# Designing a minibinder against a staphylococcal DUF4888 protein

An exposed β-strand poses an awkward chemical problem: its backbone offers hydrogen bonds, but a partner must also accommodate the mixed charged, polar and greasy side chains around it. Here that strand belonged to a DUF4888 domain-containing protein from Staphylococcus, and the partner was an 83-residue minibinder. All structures and changes in binding were computed, not measured.

Target sequence: MWKNVRDALKEANIIDGNENETIDVNYKLKNGSENKISANGNSNGDFSKQNIDIESLTTINIKKVNISNFNERIDANNTWKNLTNKLKGQKIIKDGDKVTIHSKDQKDPKISGIVGQDFTEHKNYMLYKKDIDKITIN

Starting binder: SIIVELVIAYGPTKVELEGKYVYVYFDKKRPNEKELMELKNLLAPYVKGVILAIMPKEAIILLELKDENKGKEIYEELKEKLN

Structure prediction before any mutation:
Amino acid sequence: MWKNVRDALKEANIIDGNENETIDVNYKLKNGSENKISANGNSNGDFSKQNIDIESLTTINIKKVNISNFNERIDANNTWKNLTNKLKGQKIIKDGDKVTIHSKDQKDPKISGIVGQDFTEHKNYMLYKKDIDKITIN
Amino acid sequence: SIIVELVIAYGPTKVELEGKYVYVYFDKKRPNEKELMELKNLLAPYVKGVILAIMPKEAIILLELKDENKGKEIYEELKEKLN
């Protein structure tokens, strides 16, 4: 789970995949418990042998330190589509899920859409990559 | 080693080895999540990778060592200290 989420974030250009990034993946089990997997962006470990019965992914928290490129921007529409396509392809999310990309800059909109529906909003809205700190799944 | 000294200080219950990966198990009641995040951060400079998983019945710190020989060395030292 964690590594596939990390790879999707990297492929969507939300993270670089390095040691200055901390990625916390929160998820719900079928019994309703909420659990967390936390690692730095360059981690490659895997918990597949620890049979974890995940019901749903709930939150991805991203913390970045020692940022070297404060000016890098990413297109909100393309980033949302790239992220959700990767997560759906890995069966981490499904059609009907509401996915929201959050920015710590309160002037930015929440980039929110429904998986499986056309996402036409926020075309050419440029987010600062450094500001993306959370992704929520309904 | 410093890795083993740090890990043992937090009271692991079990250790497993898979290649260059060492799985260190903890009782969820103690250490708590804050203490385990602290341990994860303390270990990070000494290992190729470190992952913390908080699960229903236990917590796991997964250490990625540089190679299988180092993984075995750390595992065996931890195993001895747990006996």

Initially, the binder's third strand paired through L52 and I54 with the backbone of target S38 and K36. Binder I51, A53, I60 and L62 surrounded target F47, while binder E18 and E33 formed salt bridges with target K49 and K36. Each variant was compared with the working design, the best so far. All substitutions were in the binder.

## E16R, P56N and I60R

The E16R, P56N and I60R variant was predicted to bind about as well as the starting design, which was retained. N56 lay against target S33 instead of L29, and binder contacts with target I52 and, through packing, K49 lapsed. R60 still touched target F47, perhaps because arginine's long stem could stand in for isoleucine.

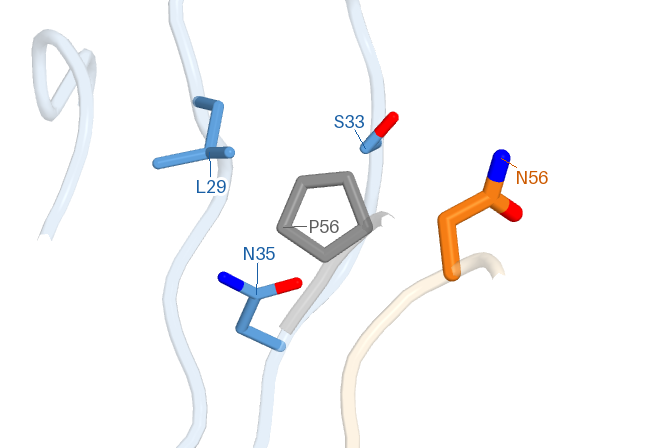
P56N near target L29, S33 and N35, with the old side chain gray, the new one orange and target residues blue. Each close-up shows one of several predicted models, with close polar atoms joined by dashes; the discussion ignores those that don't recur across predictions.

## K40Y, I51V and P56L

With K40Y, I51V and P56L, predicted affinity fell, and no reliable pose emerged. Binder I51 had touched target A39, S43, G45 and F47, and K40 had rested on target S38 and A39. Shortening one and adding a ring to the other may have spoiled that fit.

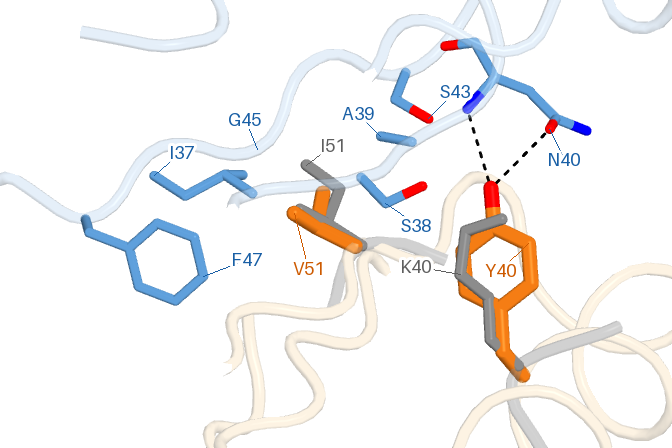
I51V and K40Y near target S38, A39, S43, G45 and F47.

## E18V, K40Q and L52Y

Together, E18V, K40Q and L52Y compromised computed affinity, leaving the placement uncertain. Valine could not keep the salt bridge to target K49, and tyrosine added bulk where the binder paired with target S38. Neither could be blamed alone.

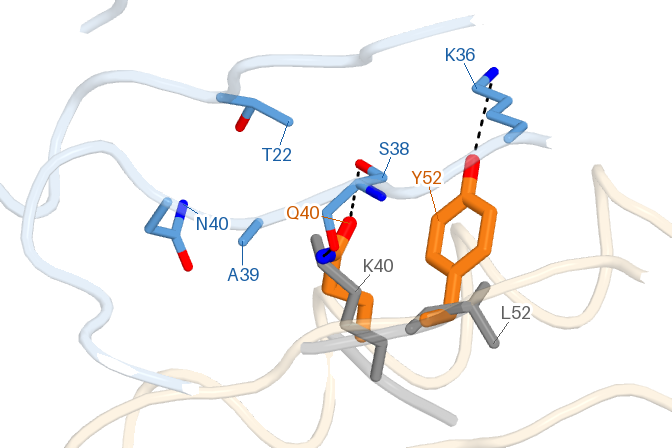
L52Y and K40Q near target K36, S38 and A39.

## E18Q and I54E

The model suggested that E18Q and I54E hindered recognition, again without a dependable pose. The pair removed the charge facing target K49 and put an acid on the strand paired with target K36. That nearby lysine apparently did not compensate.

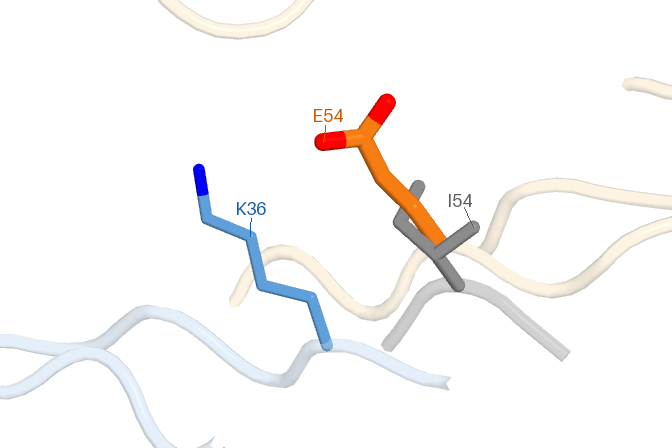
I54E beside target K36.

## I54W and I60S

I54W and I60S probably lowered affinity. W54 kept the backbone bond and lay across target K36 and S38, but binder M37 and K40 lost their packing, and binder E33 approached the like-charged target D24. The small S60 only grazed target F47. Crowding or lost hydrophobic cover could have been responsible.

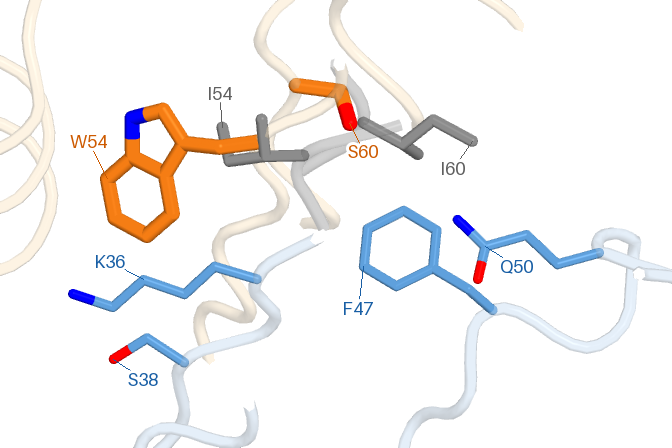
I54W and I60S with target K36, S38, F47 and Q50.

## R30I and I54D

The R30I and I54D variant was expected to bind less tightly. Position 30 had no lasting target contact in either form, and D54 preserved the backbone bond to target K36. Contacts did not explain the loss, though aspartate generally suits β-strands poorly.

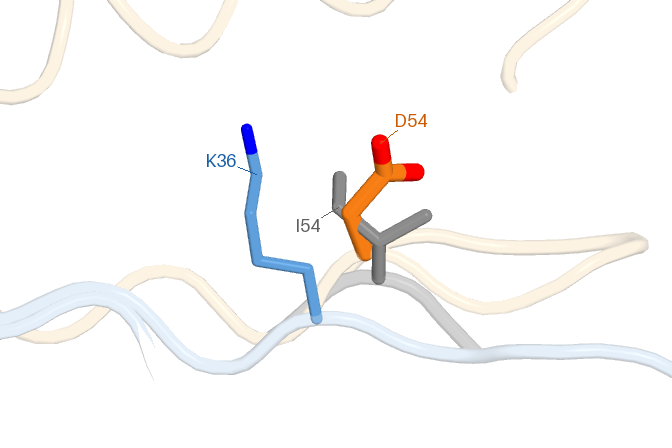
I54D beside target K36.

## Y25L and I54L

Y25L and I54L were predicted to tighten binding, and this became the working design. L54 kept the backbone bond to target K36, yet L25 gave up a hydrogen bond to target Q50 and binder P56 left target L29. No new contact accounted for the gain.

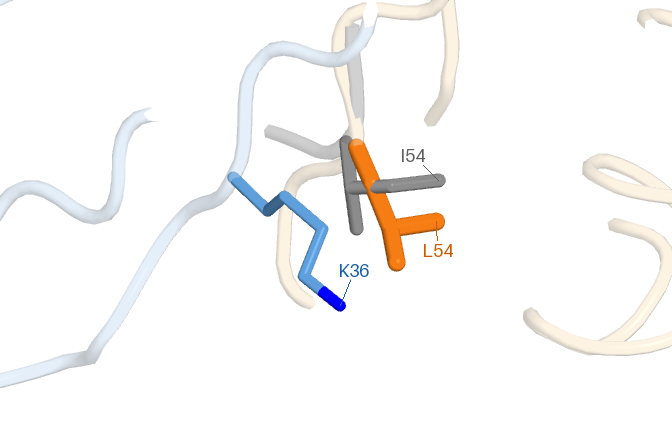
I54L beside target K36.

## E18F, E33D and P56K

With E18F, E33D and P56K, modelled affinity dropped. F18 touched target K49 without pairing with its charge, and the shorter D33 no longer reached target K36. K56, like the proline, only brushed target N35. Losing both salt bridges plausibly outweighed new packing between binder L54 and target K36.

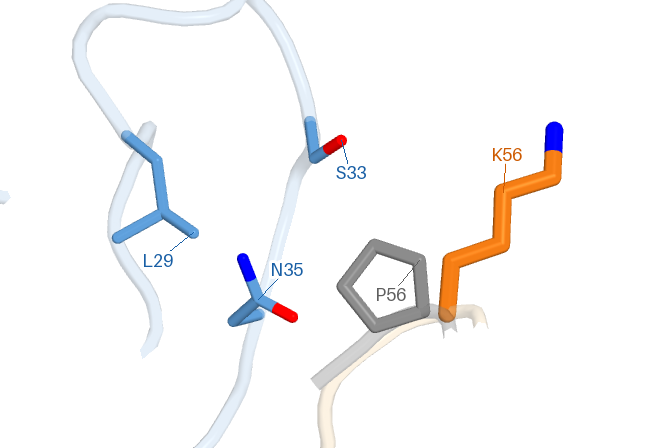
P56K near target L29, S33 and N35.

## A44N, A53F and E73R

A44N, A53F and E73R improved computed affinity and were carried forward. Where alanine had touched only target F47, F53 also reached target I37, suggesting that it filled spare hydrophobic space. N44 grazed target N40, and position 73 stayed off the interface. Binder K40 gained a hydrogen bond to target N40 and binder L54 settled against target K36, while binder Y23 lost its bond to the target D46 backbone.

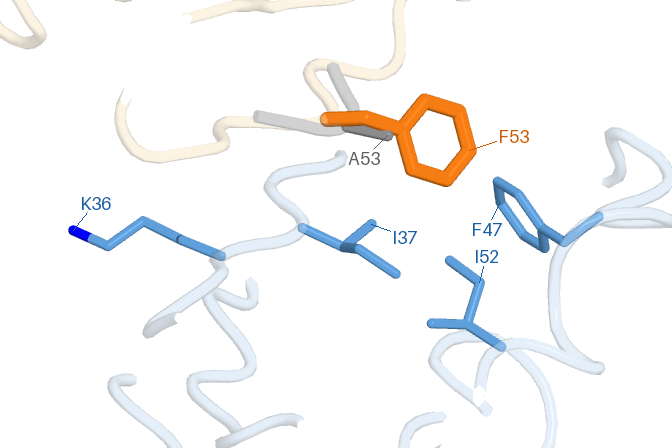
A53F among target K36, I37, F47 and I52.

## R30Y and M55F

The model suggested that R30Y and M55F greatly hindered recognition. F55 rested on target N35 as methionine had, and position 30 remained out of contact. Binder E33 lost its packing against target K36, too little to explain so large a drop.

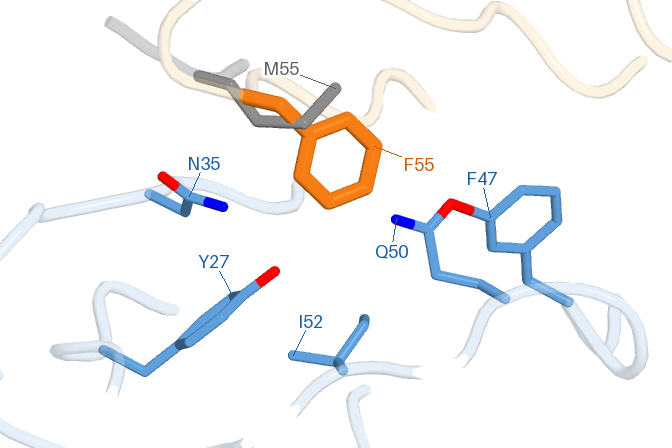
M55F near target Y27, N35, F47, Q50 and I52.

## E33F, K40L and L52I

E33F, K40L and L52I probably lowered affinity sharply, and the complex could not be placed reliably. The hydrophobic replacements could supply neither the salt bridge to target K36 nor the hydrogen bond to target N40. Isoleucine also altered the residue paired with target S38.

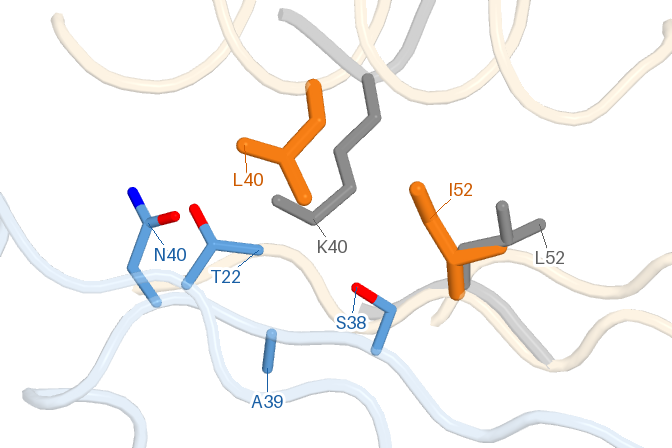
K40L and L52I near target T22, S38, A39 and N40.

## K40M, F53T and L54R

The K40M, F53T and L54R variant was expected to bind far less tightly, and its pose changed. R54 paired with target E34 through both backbone and charge, T53 hydrogen-bonded to target N35, and M40 moved onto target K36. These contacts apparently could not replace the original strand register and the ring against target I37 and F47.

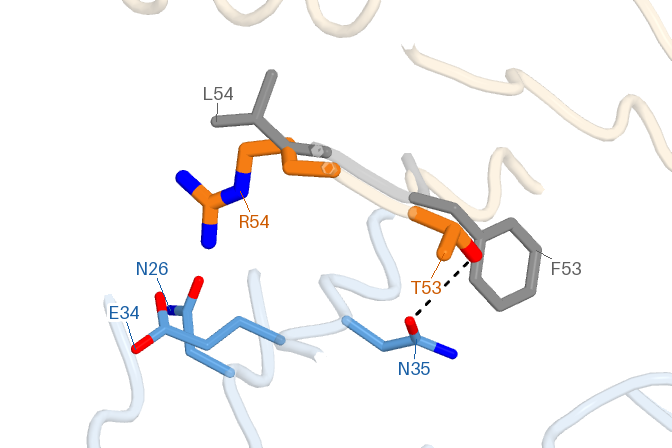
F53T and L54R near target N26, E34 and N35, with the earlier binder superimposed on the new pose.

## L25Y, P31V and M55F

L25Y, P31V and M55F were predicted to tighten binding greatly, giving a new working design. F55 now reached target F47 as well as N35. Binder Y23 also met that ring and the restored Y25 brushed it, although binder I51 left it. Binder F53 and L62 gained target D46, binder K40 lost its hydrogen bond, and position 31 stayed out of contact.

Aromatic clustering around target F47 was a plausible cause. Since M55F had fared badly alongside R30Y, any benefit from it seemed to depend on context.

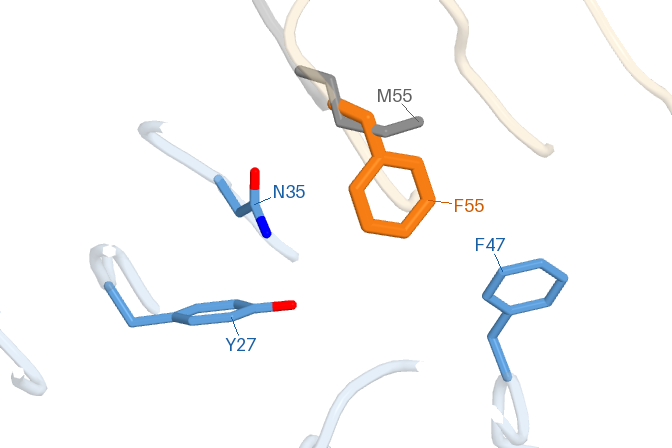
M55F near target Y27, N35 and F47.

## F53D, L54T and F55M

With F53D, L54T and F55M, predicted affinity fell steeply. D53 hydrogen-bonded to target Y27 but placed a charge against target I37 and F47, probably a costly burial. T54 kept only the backbone bond to target K36, and M55 lost target F47.

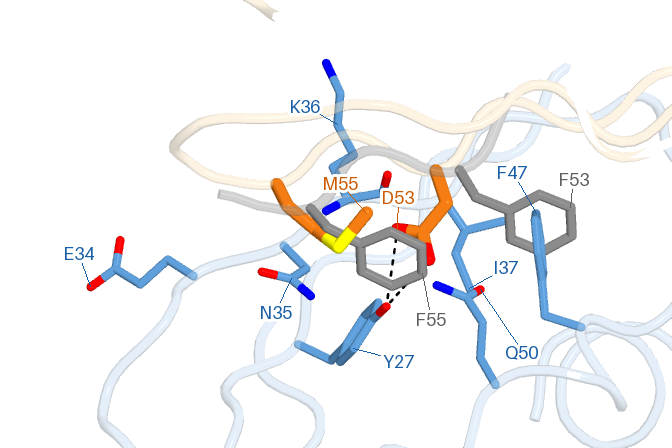
F53D and F55M near target Y27, N35, I37 and F47.

## Y21F and L62K

Y21F and L62K severely compromised computed affinity. F21 lost the tyrosine's contact with target G45. K62 traded packing on target G45 and D46 for a hydrogen bond to the D46 backbone, and binder F53 lost D46 too. One polar bond seemingly could not replace a close fit against this loop.

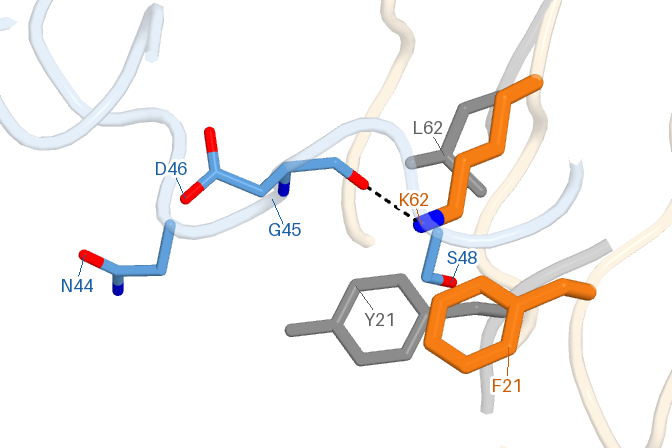
L62K and Y21F near target N44, G45, D46 and S48.

## D27S, L54W and F55M

The model suggested that D27S, L54W and F55M strongly hindered recognition. Binder position 27 made no lasting contact either way. W54 retained the backbone bond to target K36 but lost leucine's packing, while M55 merely skimmed target N35, F47 and Q50. Looser packing was a likely cause.

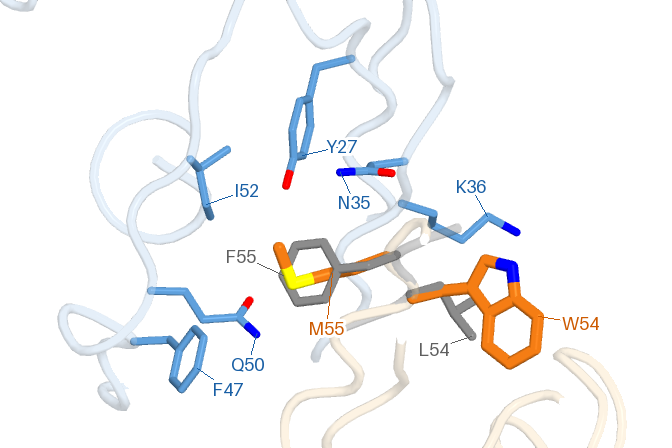
F55M and L54W near target N35, K36, F47 and Q50.

## The resulting design and what the target wants

The best design came from the L25Y, P31V and M55F variant. It differed from the start by P31V, A44N, A53F, I54L, M55F and E73R, and was predicted to bind far better, with a confidently modelled interface.

Final binder: SIIVELVIAYGPTKVELEGKYVYVYFDKKRVNEKELMELKNLLNPYVKGVILFLFPKEAIILLELKDENKGKRIYEELKEKLN

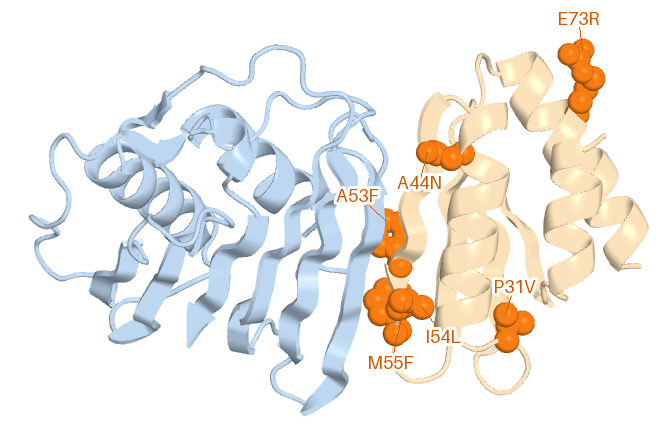
The final complex, with the target pale blue, the binder pale orange and side chains that differ from the start as orange spheres.

The predictions favored backbone pairing from binder L52 and L54 to target S38 and K36, backed by hydrophobic cover for target I37 and F47. Binder F53 reached both, while Y23, I60 and, in the right context, F55 enclosed F47. Binder I51, L62 and Y21 fitted against the target loop around G45. On the binder's second helix, the favored designs kept E33, long enough to reach target K36, and M37 and K40 against target S38.

The predictions disfavored variants with acids, arginine, threonine or tryptophan at binder position 54, polar residues at 53, lysine at 62, or any tested replacement for E33 or K40. Because substitutions always came in groups, these preferences remained inferences rather than isolated effects.